Engineer: The target is a bacterial blue (type 1) copper domain-containing protein: MFLLLLITSPLAAEVHIVKIKDFNYHPADLTIRQGDTVLWINEMPYGHWVISGVDIRHDNNFFSPLLLKDHKFSHTFKDAIVQDYYCPIHSMQGRITVLEAEGSASDKKAPEKKKRRRRRR

The starting minibinder is: MKKYEIDEEKFKEVFGLKDGEKIEASLKYNEEKKVLEVEVEIHTSDITIYIDLEFDEEGYLVRQIVEMDGDDPIIVEDFDVNIDLKLFLKQ

Here is the predicted structure of the unmutated complex.
Amino acid sequence: MFLLLLITSPLAAEVHIVKIKDFNYHPADLTIRQGDTVLWINEMPYGHWVISGVDIRHDNNFFSPLLLKDHKFSHTFKDAIVQDYYCPIHSMQGRITVLEAEGSASDKKAPEKKKRRRRRR
Amino acid sequence: MKKYEIDEEKFKEVFGLKDGEKIEASLKYNEEKKVLEVEVEIHTSDITIYIDLEFDEEGYLVRQIVEMDGDDPIIVEDFDVNIDLKLFLKQ
Repeated sequence: MFLLLLITSPLAAEVHIVKIKDFNYHPADLTIRQGDTVLWINEMPYGHWVISGVDIRHDNNFFSPLLLKDHKFSHTFKDAIVQDYYCPIHSMQGRITVLEAEGSASDKKAPEKKKRRRRRR
Repeated sequence: MKKYEIDEEKFKEVFGLKDGEKIEASLKYNEEKKVLEVEVEIHTSDITIYIDLEFDEEGYLVRQIVEMDGDDPIIVEDFDVNIDLKLFLKQ
């Protein structure tokens, strides 16, 4: 009996790398799709944070620990949003634009049928 | 209790602080949690950042709390990085 492991390609999800170098995020502006993961890698000898929010006001979506050289932090983006993030110590700012996944239900409408309300009268 | 002495210059190095930016740090042992707590205040030109770092008995960071000027604290516990207390101590 041959056990066939279903190797489903995850429909999915790409991993996008953002490097922390030169006191900034590279790229500072990144566009991804719902379900994708962003992986931050600190290439600097100084500690940095990746904190979701605008202008040092966090929005409770994600928070990295202090990232030392070569430390990594990842976050998977499930919602179609525009997510700003920052490091408060060095005034570094970045933005992730999260597009709806292709074929998501949001743009896929059932075939349009003329809607008849039942007569309740 | 082991004696630990914080080195503010090592904090400035780790955080890459500019001249004129200040850091204040203190260390205490929490017997209930069995952790060393390092309380840090960083004064940049624009903001004060309050940081609590909790290190286990092996000296590795296990909890981080970050609070920026009038905002709610951010607690980070489940992270895949190693930060050694010795980075912040005098030799």

Analyst: Every structure and outcome here is computed, not measured.

Engineer: The first step changes binder valine 81 to alanine and isoleucine 83 to leucine. These loop residues touch target Pro65 and His71, and Leu66 and Leu68, respectively. What happens?

Analyst: Predicted affinity is lower. Leu83 keeps both partners, but Ala81 loses target Pro65. The shorter side chain may be responsible, though neither substitution is isolated.

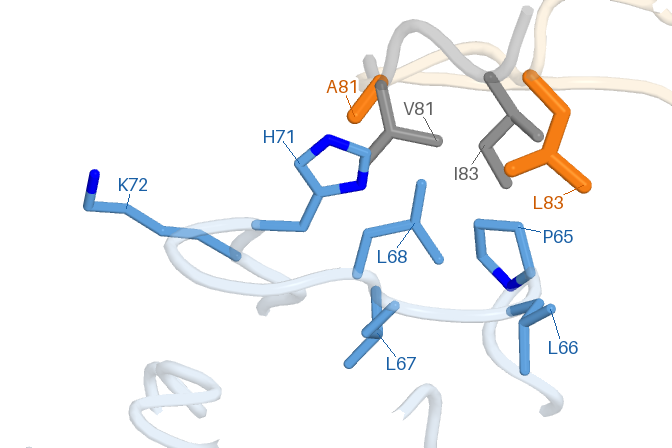
Valine 81 to alanine and isoleucine 83 to leucine (old side chains gray, new orange), near target Pro65, Leu66 and His71 (blue). In every panel, a dashed line is a polar contact in that particular model; the discussion ignores those that don't recur across predictions.

Engineer: And binder aspartate 71 to serine? This loop aspartate rests against target His58 and hydrogen-bonds to its backbone.

Analyst: The ranking is essentially unchanged, so aspartate stays. Serine only grazes target Ile56 and His58, suggesting that bond is dispensable.

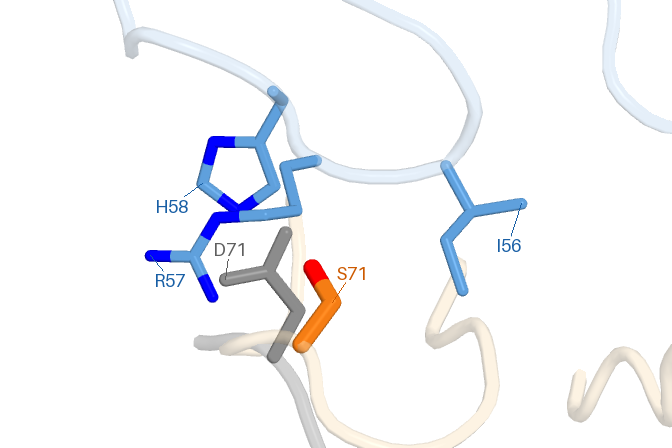
Aspartate 71 to serine, near target Ile56, Arg57 and His58.

Engineer: What about binder glutamine 64 to leucine with aspartate 72 to histidine? The strand glutamine touches target Trp49 and Pro65 and bonds to Leu66's backbone; the loop aspartate's backbone bonds to target His58.

Analyst: That ranks far lower. No reliable bound arrangement emerges, so contacts cannot explain it, although leucine's side chain cannot hydrogen-bond as glutamine's does.

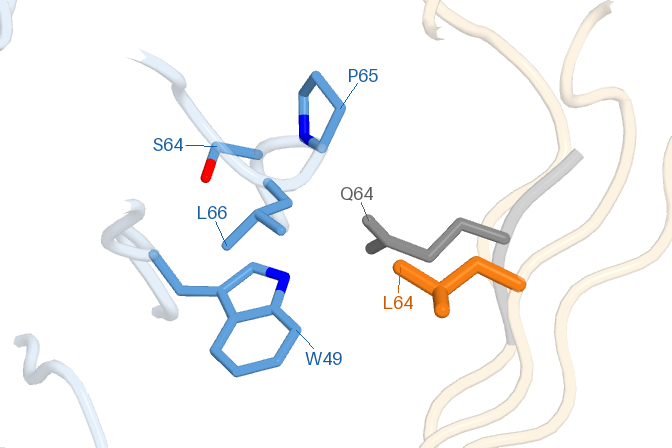
Glutamine 64 to leucine, near target Trp49, Pro65 and Leu66.

Engineer: Next is binder isoleucine 51 to leucine, on the third strand against target Trp49.

Analyst: It is predicted to improve binding and becomes the running best. Leucine meets the same tryptophan; its different branching may fit the ring better.

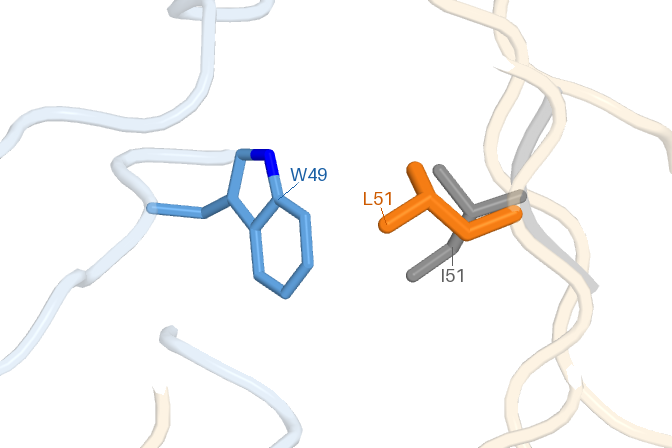
Isoleucine 51 to leucine, beside target Trp49.

Engineer: Now binder valine 14 to tyrosine, leucine 51 to aspartate and valine 76 to glutamine. Helical Val14 bonds backbone to backbone with target Gly47, Leu51 meets target Trp49, and Val76 covers target Phe63, Ser64 and Pro65.

Analyst: Predicted affinity is much lower. Tyr14 adds target Leu66 and Leu68, but Gln76 keeps only Phe63, and binder Gln64 loses its hydrogen bonds. Aspartate's charge against target Trp49 may be costly, but the effects are inseparable.

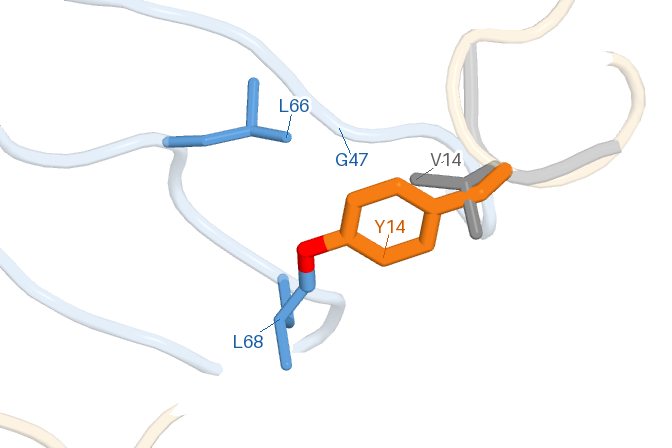
Valine 14 to tyrosine, near target Gly47, Leu66 and Leu68.

Engineer: What of binder valine 14 to isoleucine alone, at that bond to target Gly47?

Analyst: It ranks about level, and valine stays. The backbone bond persists, and binder Asp46 gains a hydrogen bond to target Ser91. A similar branched side chain seems tolerated.

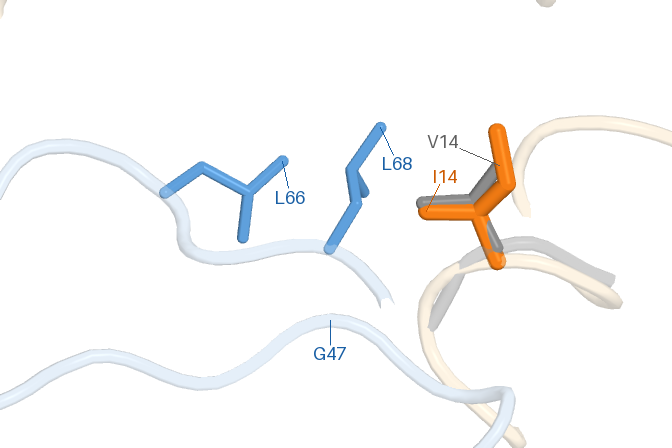
Valine 14 to isoleucine, near target Gly47, Leu66 and Leu68.

Engineer: And binder phenylalanine 79 to proline with valine 81 to asparagine? Both loop residues touch target Pro65, and the valine also His71.

Analyst: Predicted binding hardly moves, so neither is kept. Those contacts survive, and Asn81 hydrogen-bonds to target His71 and Leu66's backbone. Binder Asn82 loses its bond to that histidine, perhaps offsetting the gains.

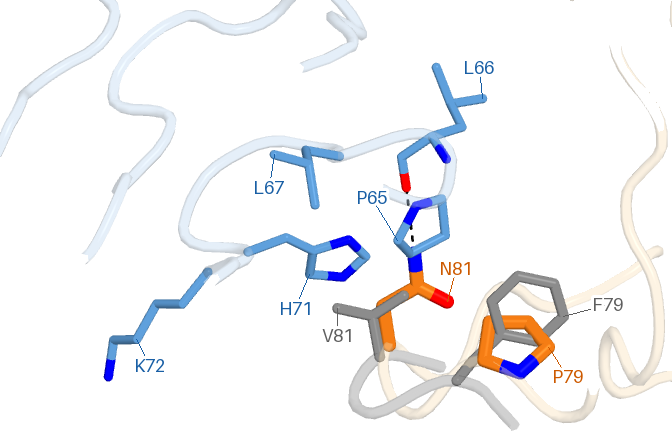
Phenylalanine 79 to proline and valine 81 to asparagine, near target Pro65, Leu66 and His71.

Engineer: How does binder valine 14 to tryptophan fare, beside target Gly47?

Analyst: It is predicted to impair binding severely. Tryptophan keeps the backbone bond and reaches target Leu68, but binder Val76, Val81 and Asn82 lose contacts. Its bulk may shift the binder.

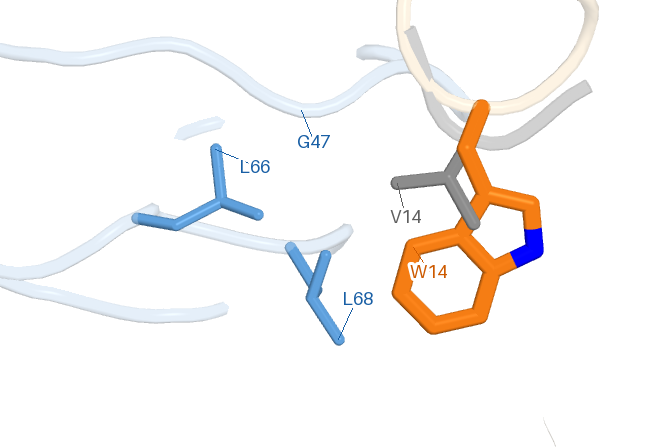
Valine 14 to tryptophan, near target Gly47, Leu66 and Leu68.

Engineer: This step takes binder valine 14 to serine, leucine 17 to methionine and leucine 51 to valine. The originals respectively bond to target Gly47, brush Ile89 and lean on Trp49.

Analyst: The design ranks far lower. Target Gly47 and Trp49 remain engaged, but Met17 finds no stable partner and binder Asn82 loses its bond. Reduced hydrophobic packing is one possible cause.

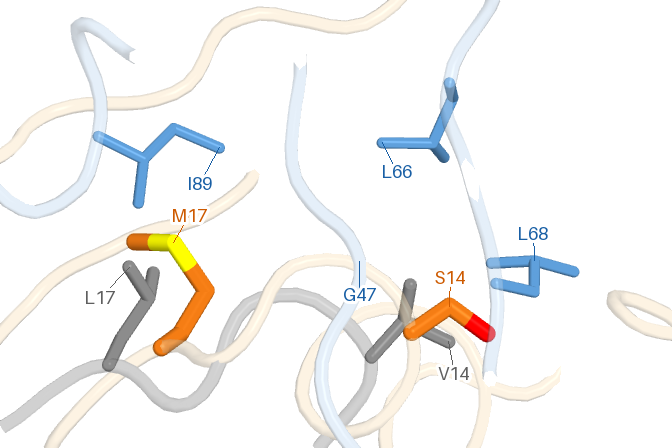
Valine 14 to serine and leucine 17 to methionine, near target Gly47 and Ile89.

Engineer: And binder valine 76 to alanine, on the fifth strand over target Phe63, Ser64 and Pro65?

Analyst: Predicted affinity is lower. Alanine reaches only target Phe63, probably being too short to span the patch.

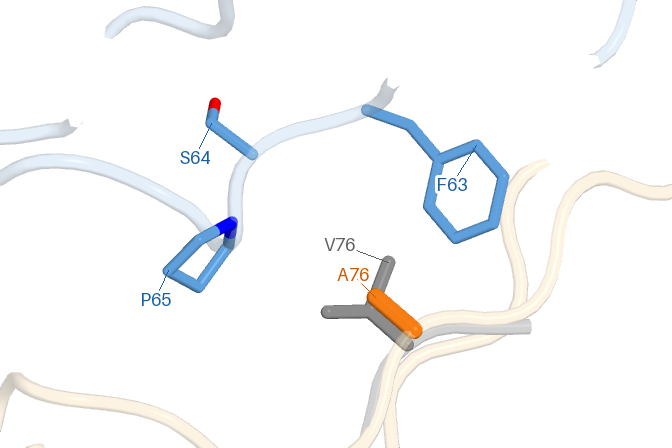
Valine 76 to alanine, near target Phe63, Ser64 and Pro65.

Engineer: Next, binder glutamine 64 to glutamate with valine 81 to asparagine. The glutamine currently hydrogen-bonds to target Trp49 and Leu66's backbone, the valine touches His71, and both meet Pro65.

Analyst: The pair ranks higher and joins Leu51 in the running best. Glu64 keeps its contacts and adds packing against target Leu66; Asn81 leaves target Pro65 but bonds to Lys72's backbone. Glutamate may accept hydrogen bonds more strongly, though either substitution could contribute.

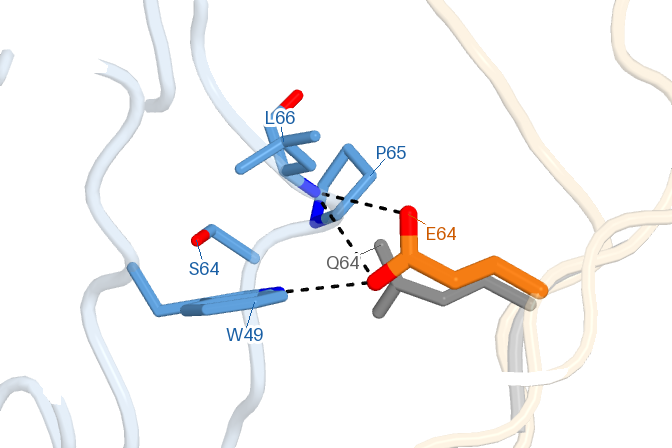
Glutamine 64 to glutamate, near target Trp49, Pro65 and Leu66.

Engineer: What about binder valine 14 to asparagine, at target Gly47, with aspartate 46 to asparagine, in a loop grazing target Ser91?

Analyst: Together they are predicted to impair binding. Asn14 keeps the backbone bond and Asn46 bonds to target Ser91, but binder Gly16 loses target His90, and binder Met68 loses target Ile56. Position 14 may disfavor polar side chains.

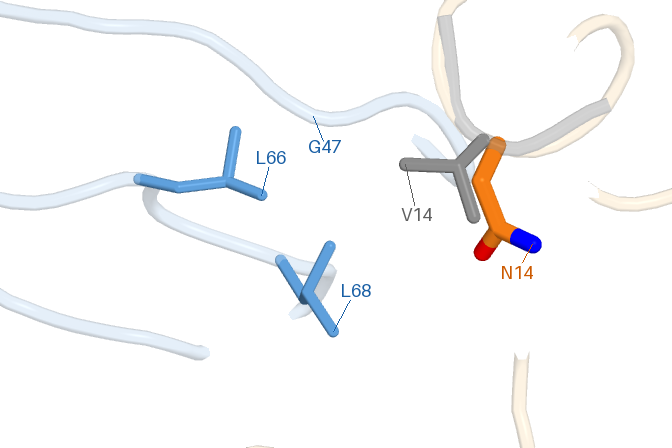
Valine 14 to asparagine, near target Gly47, Leu66 and Leu68.

Engineer: And binder glycine 16 to alanine? This loop glycine's backbone bonds to target His90.

Analyst: Predicted affinity is higher, and alanine is carried forward. It gives up that bond but nestles against target Phe23 and Tyr46, whose rings plausibly suit a methyl group.

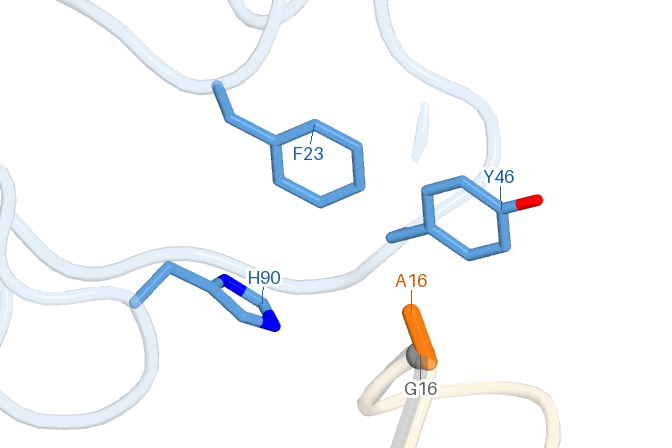
Glycine 16 to alanine, near target Phe23, Tyr46 and His90.

Engineer: Now binder valine 66 to leucine, aspartate 69 to glycine and isoleucine 74 to leucine. On neighboring strands, the valine meets target Trp49, and the isoleucine target Ile51, His58 and Phe63. The loop aspartate has no lasting partner.

Analyst: This ranks higher, so all three enter the running best. The leucines keep those partners and Gly69 stays unengaged. Binder Asp71 gains a salt bridge to target Arg57, and binder Asn82 bonds to target His71 again. The loop may settle differently, but no single substitution earns the credit.

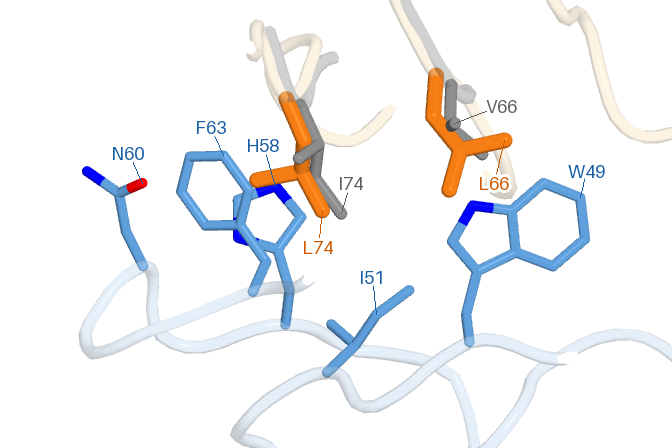
Valine 66 to leucine and isoleucine 74 to leucine, near target Trp49, Ile51, His58 and Phe63.

Engineer: What about binder phenylalanine 15 to lysine? This helix residue lies against target Trp49, Leu66 and Ile89, its backbone bonding to His90.

Analyst: Predicted affinity is far lower. Lysine touches only target Ile89 and His90, without the bond. A flexible, charged chain probably fills this hydrophobic site poorly.

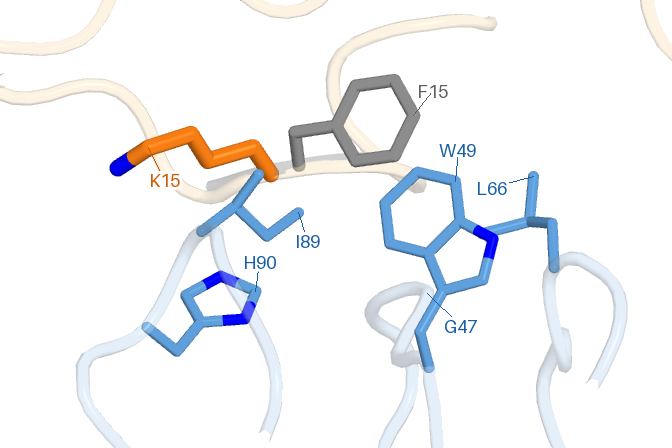
Phenylalanine 15 to lysine, near target Trp49, Leu66, Ile89 and His90.

Engineer: And binder asparagine 81 to phenylalanine? The asparagine touches target His71 and bonds to Lys72's backbone.

Analyst: The two rank about equally, so asparagine stays. The ring contacts target Pro65, Leu67 and His71, perhaps compensating for the lost bond.

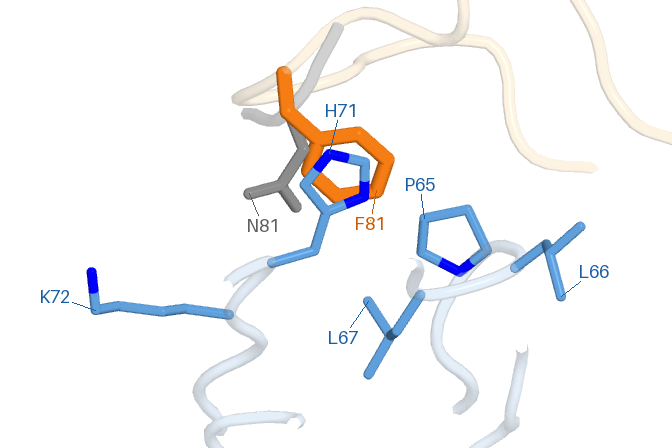
Asparagine 81 to phenylalanine, near target Pro65, Leu67, His71 and Lys72.

Engineer: How about binder leucine 66 to asparagine, against target Trp49?

Analyst: Predicted affinity is much the same, and leucine remains. Asparagine only skims target Trp49 and Ile51, while binder Met68 gains target Ile56. Close packing here seems optional.

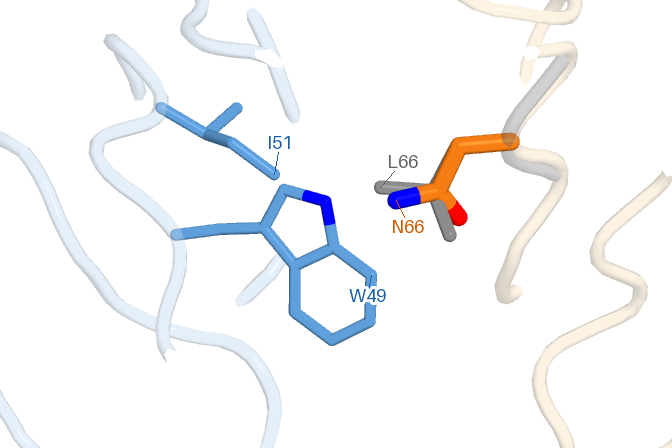
Leucine 66 to asparagine, near target Trp49 and Ile51.

Engineer: Which design is best overall?

Analyst: The one carrying Ala16, Leu51, Glu64, Leu66, Gly69, Leu74 and Asn81, which ranks far higher than the start: MKKYEIDEEKFKEVFALKDGEKIEASLKYNEEKKVLEVEVEIHTSDITIYLDLEFDEEGYLVREILEMGGDDPLIVEDFDNNIDLKLFLKQ

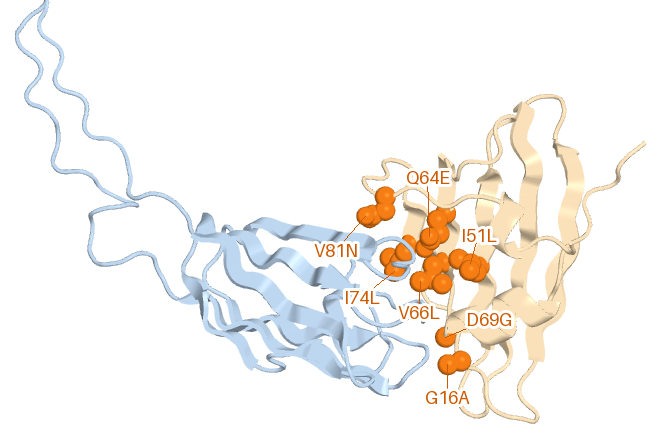
The final complex, with the target pale blue, the binder pale orange and substituted side chains as orange spheres.

Engineer: What does this target want from a binder?

Analyst: The predictions favor hydrophobic cover around target Trp49, from an aromatic ring at binder position 15 and leucine at 51. They also favor alanine at 16 against target Phe23 and Tyr46, and valine at 76 across target Phe63 and Pro65. A hydrogen-bond acceptor at 64 appears to suit target Trp49 and Leu66's backbone, and leucine at 74 the patch around target Phe63, though both come from combined substitutions.

Binder positions 66, 71 and 81 are more forgiving, while 14 does best with valine or isoleucine. The predictions argue against tryptophan at 14, lysine at 15 and alanine at 76, and less certainly against polar residues at 14, charge at 51 and leucine at 64.